Designing a minibinder against a bacterial Rieske domain-containing protein

Target sequence: MTRHVVATVDQIPPGQRLLVTLAGREIGIFNIAGEYFAVGNRCPHNGASLCKGRVVGLVEASEPGSYQFSRRGEFVRCPWHGWEFDLRTGKSRCEPDRTKVRSYDLKVEPGGALTDDTLRAETFSVSVEQQYVVVEI

Starting binder sequence: SREEYLKEAIELAVYKLIYEFIDEEDLSDEELEKLYKNKKFRKELVKMGKEIYYKKKENMKGYSFLLLVHEIYMGIEKYYYEYFENQ

In silico complex, binder last:
């Protein structure tokens, strides 16, 4: 497993995303209200880029006629066929046990805590005081 | 019953359309709730959902409830831009 420094937290504001390629894999990094999640970018049905999709919420029924909308911004909708994936888990809405994208371990760390000599930071100098999004593959 | 099962799927798909798709128009939650309670508007969306189901029902055999809702939703959404947004 290799840790990759992909961005400062400021480069991915709340509700925004960043598409990166890490070790030959396309990974979408999403900020959900200050929490960051990393999921595989390619929709398992047709290979559409999930990072080009819209973020949406969760629609469900607790009883016939009783509908709820919640978790706004916590799912990404595939732009081609509209399948929605939970950004926290990678599971699809329609078939959560069967169809999913990979979920990657992610941490937000201050620059001073980045002690692994195998870290990869291609695009910026690391500042001790800055907060960094770090993805493990 | 099958009739109740289908009604539930169409109604959830209509609710989903109003809250998720129409939400992209920067409407408040209160505005979306008013739109959902508009009986004429909702009735037209339910009619579309029924047409989509009966047009595609052989292709949807064995679908789970959520997949059925999804396919009806996608069908309504496709025609929504062609009918209501482009008027």
């Amino acid at each position: 497993m290799t840790r990759h420094v992909v961005a400062t937290v400021d480069q991915i504001p709340p509700g925004q995303r960043l598409l990166v390629t890490l070790a030959g894999r396309e990974i979408g990094i999403f900020n959900i209200a200050g929490e960051y999640f990393a999921v595989g970018n390619r929709c398992p049905h047709n290979g559409a880029s999930l990072c080009k999709g819209r973020v949406v919420g969760l629609v469900e029924a607790s009883e016939p006629g009783s509908y709820q909308f919640s978790r706004r911004g916590e799912f990404v909708r595939c732009p081609w066929h509209g399948w929605e994936f939970d950004l926290r888990t990678g599971k699809s809405r329609c078939e959560p046990d069967r169809t999913k994208v990979r979920s990657y371990d992610l941490k937000v760390e201050p620059g001073g805590a980045l002690t692994d000599d195998t870290l990869r930071a291609e695009t910026f100098s690391v500042s001790v005081e800055q907060q960094y999004v770090v993805v493990e593959i | 019953s099958r009739e109740e099962y289908l009604k539930e799927a169409i109604e959830l798909a209509v609710y989903k359309l109003i809250y998720e798709f129409i939400d992209e128009e920067d409407l408040s939650d209160e505005e979306l709730e008013k739109l959902y309670k508009n009986k004429k508007f909702r009735k037209e969306l339910v009619k579309m959902g029924k047409e989509i189901y009966y047009k595609k029902k052989e292709n949807m055999k064995g679908y789970s409830f959520l997949l059925l809702v999804h396919e009806i939703y996608m069908g309504i959404e496709k025609y929504y831009y062609e009918y209501f947004e482009n008027q």

All structures and effects on binding described here are a model's predictions, and none has been measured.

The first variant combines K16H, E20I and D23Q. In the parent, the best design so far, K16 and D23 form salt bridges with the target's E84 and R72, while E20 lies against its V59 and F69. Predicted affinity decreases sharply. The model cannot place this variant reliably, perhaps because both salt bridges are removed at once.

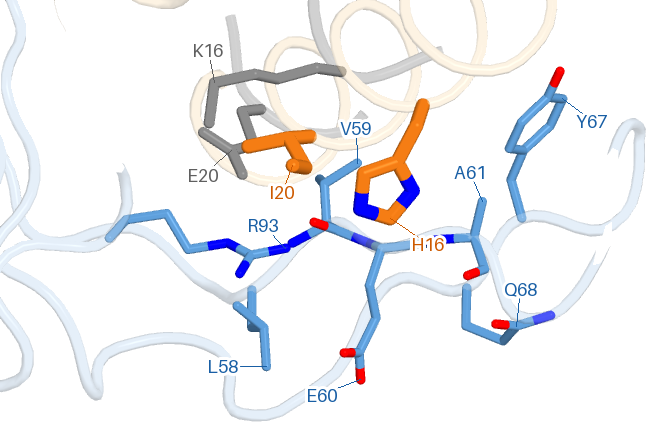
E20I and K16H laid onto the parent's pose near target V59 and Y67, with old side chains gray, new ones orange and the target blue. In every panel, a dashed line is a polar contact in that particular model; the text counts only contacts that most of the models share.

L66N, H70I and Y73N alter binder helix 4. L66 touches the target's R93, Y73 hydrogen-bonds to its R77, and H70 bonds to its H81 backbone while resting on G82, W83 and C94. The variant scores below the parent. N73 keeps the bond to R77, but N66 loses contact and I70, whose side chain cannot hydrogen-bond, touches only G82. This thinner packing probably contributes.

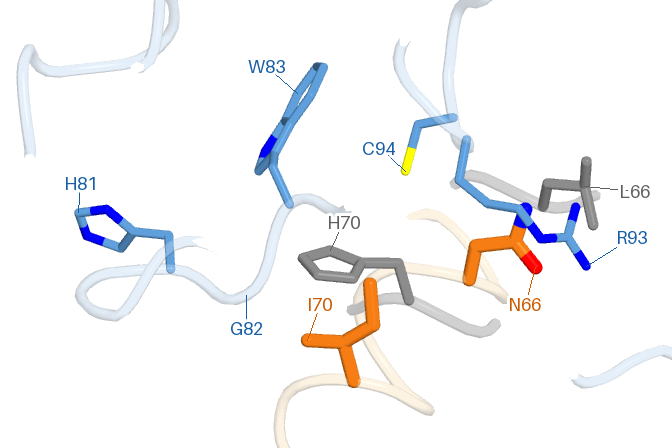
H70I and L66N beside target H81, G82, W83, R93 and C94.

On helix 1, E8V, Y15I and E20W are tried together. E8 touches the target's P64, E20 its V59 and F69, and Y15 spans V59 and Y67 to F69, with backbone hydrogen bonds. The combination is predicted to be very damaging. V8 adds target E63, but I15 lacks the hydrogen bonds and W20 lies against target R77. A bulky, uncharged ring may suit that spot poorly.

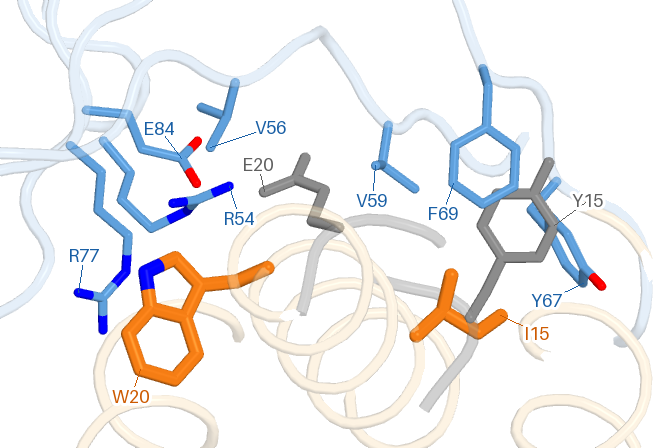
E20W and Y15I with target V59, Y67, F69 and R77.

Y15N, Y19F and L66E replace the same Y15, a tyrosine resting on the target's F69, and the leucine on its R93. Predicted affinity is lower. F19 spreads onto target V59 and Y67, but N15 retains only Y67, and E66 touches C94 without pairing with R93. The losses at 15 or 66 may outweigh the wider reach of F19.

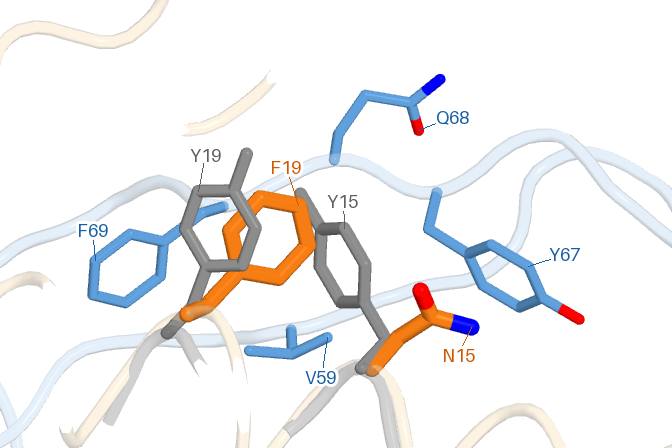
Y15N and Y19F with target V59, Y67, Q68 and F69.

The next swaps are D29A, L66M and M74Q. D29 pairs with the target's R72, L66 touches R93, and M74 covers H81 and G82. Predicted affinity decreases. M66 still meets R93 and Q74 bonds to the H81 backbone, while A29 makes no lasting contact. The new bond apparently does not repay the lost salt bridge and nonpolar packing.

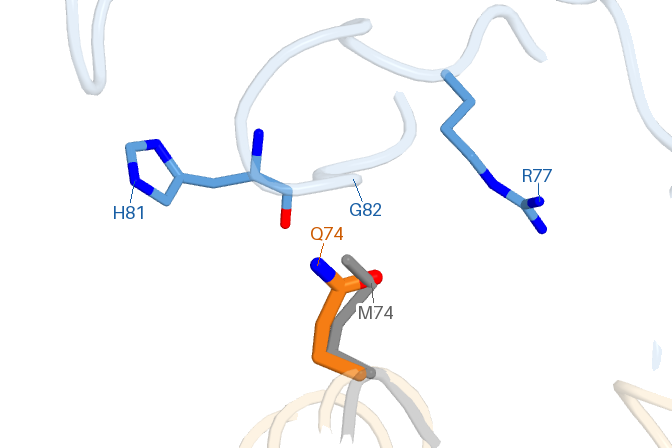
M74Q beside target R77, H81 and G82.

E8F and Y19F change residues that touch the target's P64 and F69, respectively. Predicted affinity increases, and this variant becomes the parent. F8 lies across target A61, E63, P64 and Y67, while F19 covers V59, Y67, Q68 and F69. Both rings plausibly bury more nonpolar surface, although their contributions cannot be separated. Nearby, the binder's E20 gains a salt bridge to target R77, and Y15 now touches only Y67.

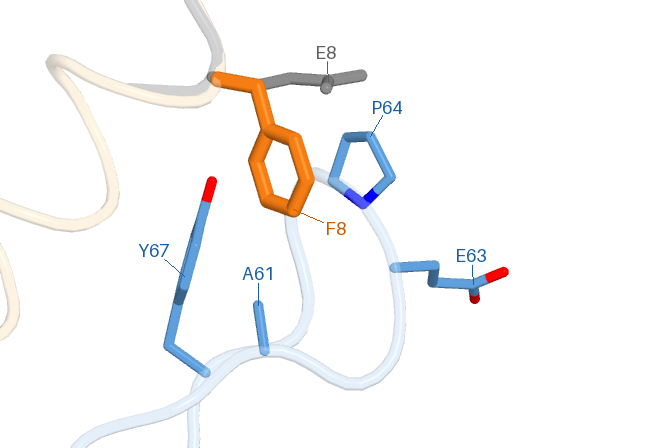
E8F with target A61, E63, P64 and Y67.

K16P, E24M and S64A replace the lysine paired with the target's E84, a glutamate paired with its R54, and a loop serine that grazes C94. The variant scores far below the new parent. No dependable binding pose emerges. Besides the loss of charge pairs, a likely problem is that proline, lacking a backbone NH, disrupts helix 1.

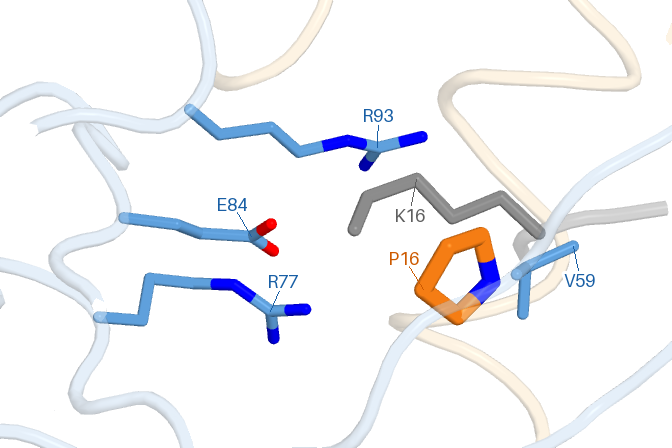
K16P near target V59, R77 and E84.

In the variant with I22S and H70N, the isoleucine has no consistent target contact, whereas the histidine sits on the target's H81 to W83 and C94. Predicted affinity is much lower. N70 bonds to the G82 backbone but leaves W83 and C94, suggesting that a small amide cannot replace the ring. S22 remains off the target, though it could affect the binder's fold.

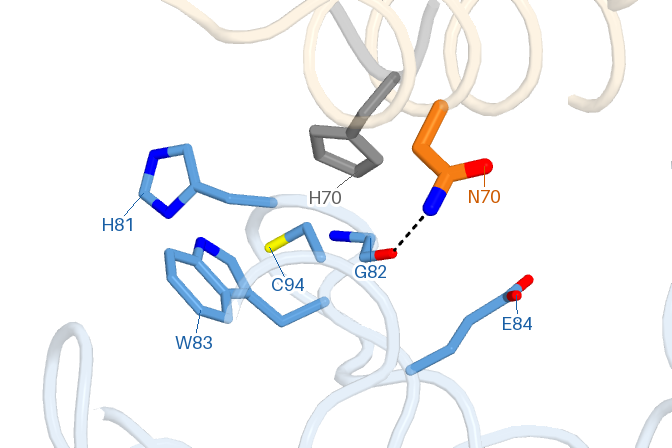
H70N beside target H81, G82, W83 and C94.

H70N is next paired with L12F, which replaces a leucine lying on the target's V59, E60 and Y67. This pair is predicted to be strongly damaging. F12 keeps those contacts and adds A61, while N70 again leaves W83 and C94. The swap shared with the previous variant is the likelier cause.

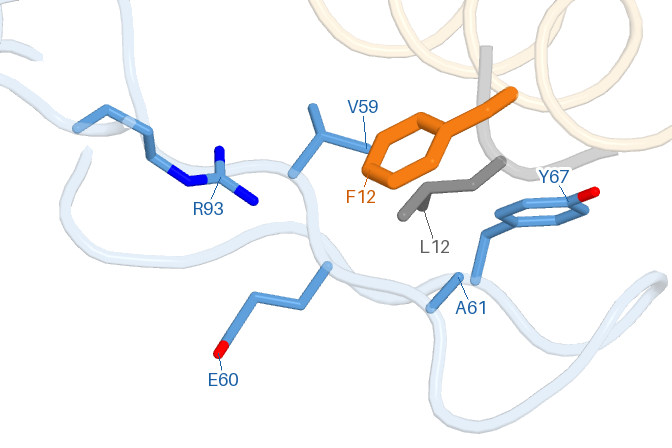
L12F with target V59, E60, A61 and Y67.

Another variant joins L12F to Y15N and Y73F. L12 and Y15 both touch the target's Y67, and Y73 hydrogen-bonds to its R77. Predicted affinity is essentially unchanged, so the parent stays. F12 again reaches A61, N15 still touches Y67, and F73 lies on R77 without the bond. Neither tyrosine hydroxyl seems essential here, although gains and losses could cancel.

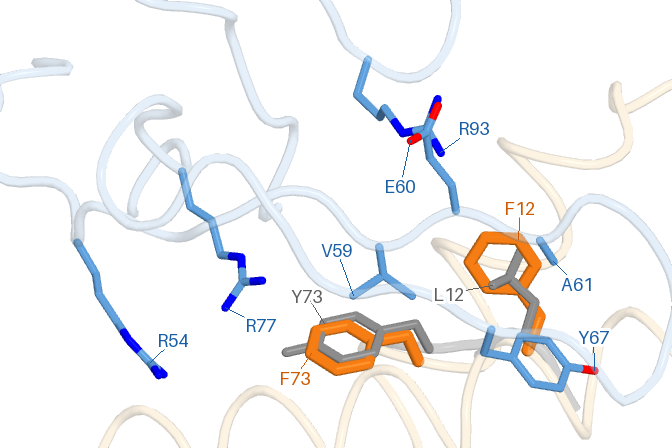
L12F and Y73F with target V59, A61, Y67 and R77.

F8H, E20Y and L66G replace the ring spanning the target's A61 to Y67, the glutamate bridging its R54 and R77, and the leucine on R93 and C94. Predicted affinity decreases steeply. H8 retains only P64, and G66 scarcely reaches C94. Y20 hydrogen-bonds to R54 and touches V56, but these contacts probably cannot offset the lost charge and packing.

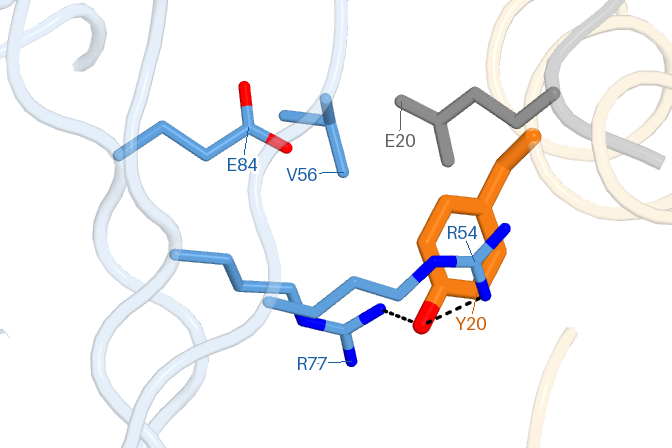
E20Y among target R54, V56, R77 and E84.

With Y15F and K16S, the swaps fall on the tyrosine touching the target's Y67 and the lysine that lies on V59 and pairs with E84. The variant scores well below the parent. F15 keeps Y67 and S16 keeps V59, but the salt bridge disappears. Since position 15 has already accepted a larger change, the missing lysine is the stronger suspect.

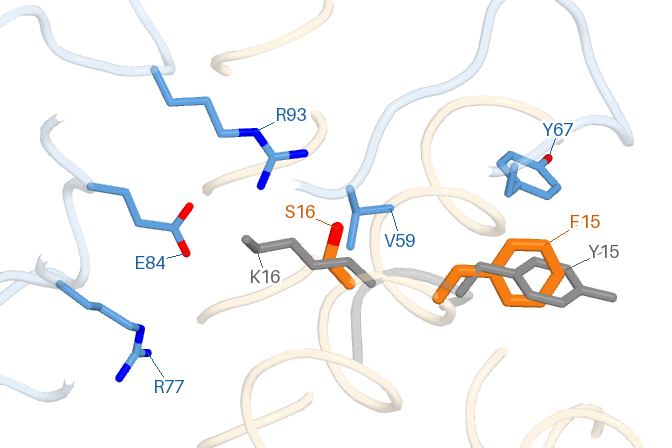
K16S and Y15F with target V59, Y67 and E84.

E20A, H70Q and M74L change the acid between the target's R54 and R77, the histidine bonded to its H81, and the methionine on G82. Predicted affinity is far lower. The model finds no trustworthy pose, so contacts cannot explain the result, but weakening both binding helices together is a plausible cause.

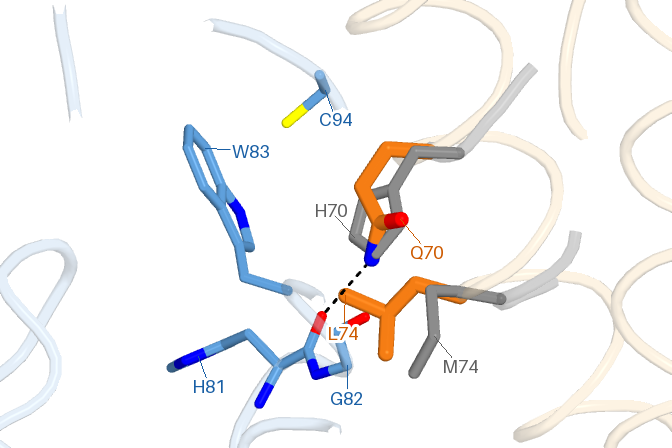
H70Q and M74L near target H81, G82, W83 and C94.

K16V and E24L put nonpolar side chains in place of the partners of the target's E84 and R54. The swaps are predicted to be highly damaging. V16 still touches V59 and L24 touches R54, yet neither can form a salt bridge. Packing alone appears insufficient at one or both positions.

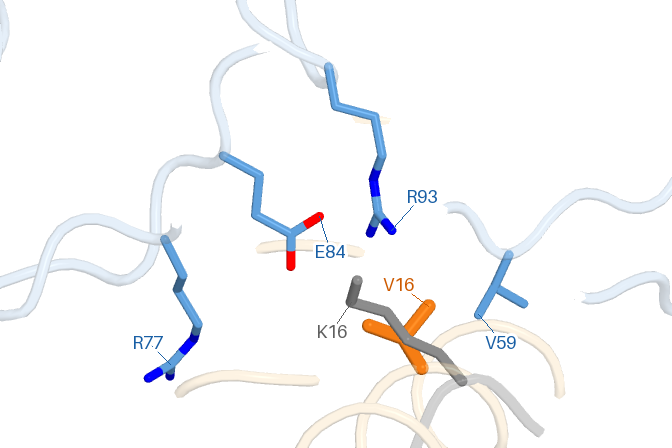
K16V near target V59, R77 and E84.

D23Y, L66G and M74F follow. D23 touches the target's F69 and pairs with R72, L66 rests on R93 and C94, and M74 covers G82. A large decrease in affinity is predicted. Y23 keeps F69 but trades the salt bridge for a backbone hydrogen bond to R72, F74 shifts to H81, and G66 only brushes C94. Glycine may also destabilize helix 4.

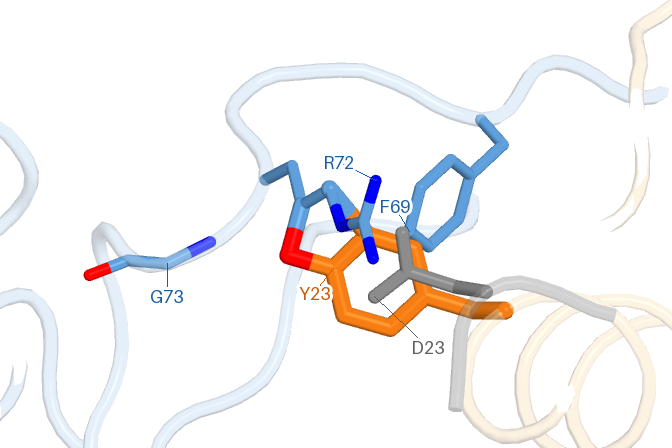
D23Y beside target F69 and R72.

L12F now comes with E20D and L32F. L12 lies on the target's V59, E60 and Y67, E20 bridges its R54 and R77, and L32 has no regular target contact. The combination is predicted to be advantageous and becomes the parent. F12 adds A61, D20 keeps the salt bridge to R77 alone, and F32 stays off the target. The binder's D26 also gains a salt bridge to target R72. Broader packing with the negative charge preserved may explain the gain, but no swap is tested alone.

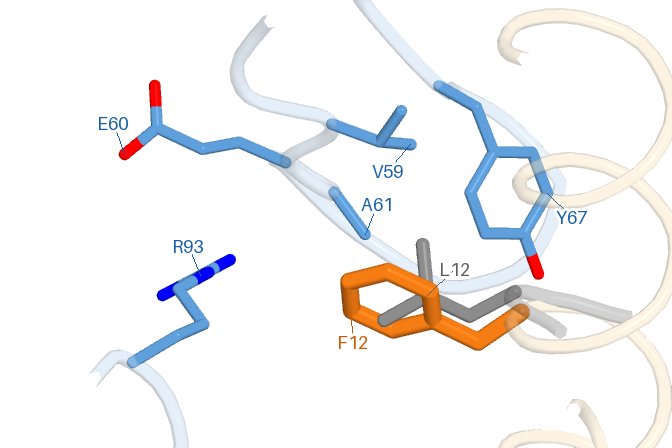
L12F against target V59, E60, A61 and Y67.

Y15N, D29E and H70N are made in this parent, where Y15 touches the target's Y67, D29 no longer holds a contact, and H70 covers G82, W83 and C94. The variant scores below the parent. N15 keeps Y67 and E29 stays unengaged. N70 bonds to target R77 and the H81 backbone but leaves W83 and C94, again suggesting that the ring's packing matters.

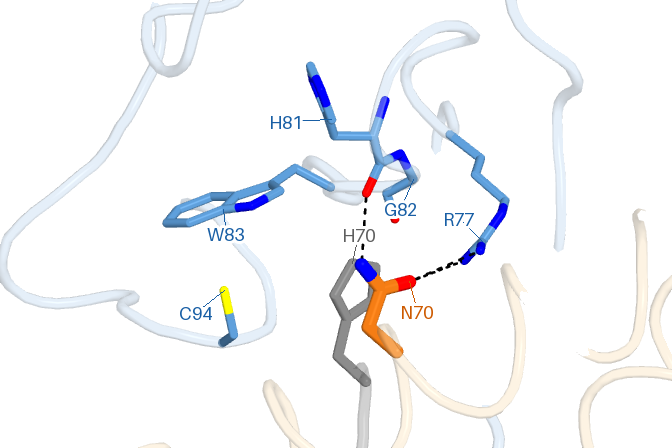
H70N with target R77, H81, G82, W83 and C94.

Y15N is then combined with Y79A, replacing the tyrosine on the target's Y67 and one with no stable target contact. The pair is predicted to be tolerated, with no clear gain, and is not carried forward. N15 still meets Y67 and A79 remains off the target. Position 15 seems permissive here, perhaps because the binder's phenylalanines already cover that surface.

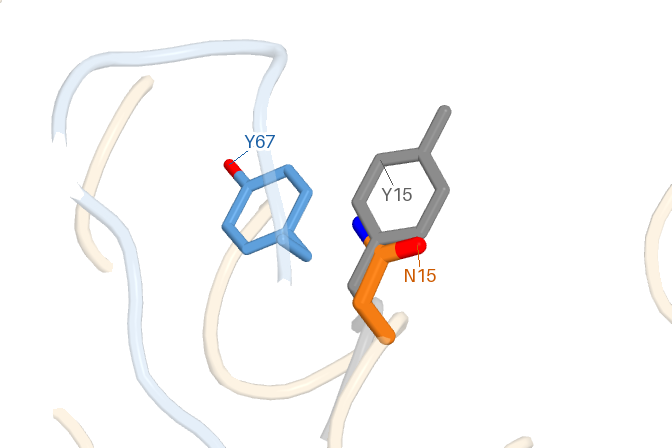
Y15N beside target Y67.

E24L, D29E and H70N change the partner of the target's R54, an unengaged aspartate, and the histidine on its W83 and C94. Predicted affinity is lower. L24 touches R54 without a salt bridge, and E29 makes no contact. N70 bonds to R77 and H81 but misses W83 and C94, while the binder's Y73 and E77 lose their bonds to target R77. Changes at both 24 and 70 could contribute.

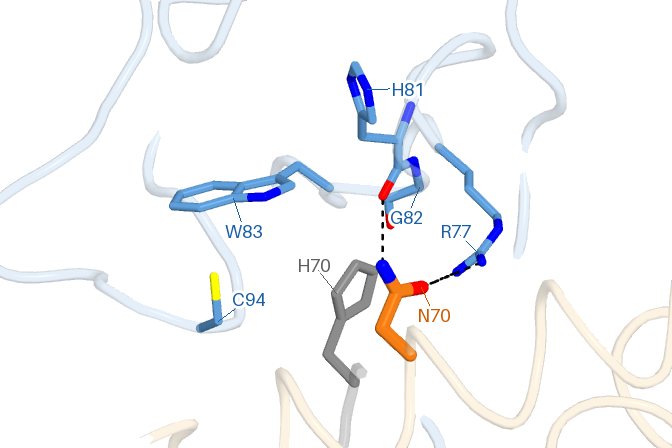
H70N near target R77, H81, W83 and C94.

The best design carries E8F, L12F, Y19F, E20D and L32F. It scores above the starting binder, and its interface is modelled with confidence.

Final binder sequence: SREEYLKFAIEFAVYKLIFDFIDEEDLSDEEFEKLYKNKKFRKELVKMGKEIYYKKKENMKGYSFLLLVHEIYMGIEKYYYEYFENQ

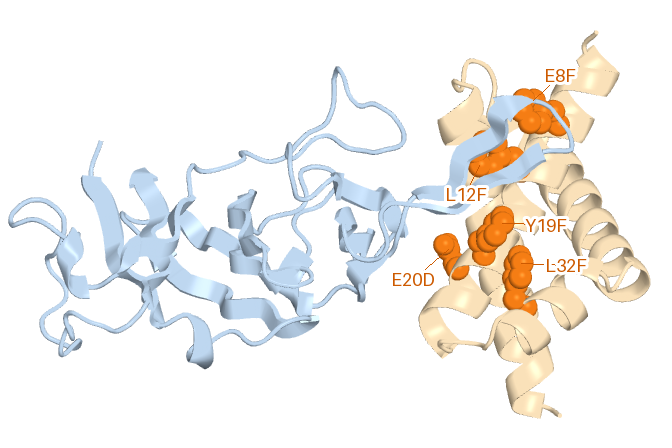
The final complex, with the target pale blue, the binder pale orange and side chains that differ from the start as orange spheres.

For this target, the predictions favor phenylalanines at binder positions 8, 12 and 19, covering the target's V59, A61, P64, Y67 and F69. Alongside them, they favor lysine at 16 for the target's E84, and acids at 20, 23 and 24 for its R77, R72 and R54. On helix 4 they favor histidine at 70, which combines a bond to the target's H81 backbone with packing on W83 and C94, flanked by the binder's L66 and M74. Binder positions 15 and 79 appear more forgiving, and 73 accepts phenylalanine. Because every variant combines swaps, these preferences remain inferences, but the predictions consistently disfavor variants that remove the charge at 16 or 20, replace H70, or give up the leucine at 66.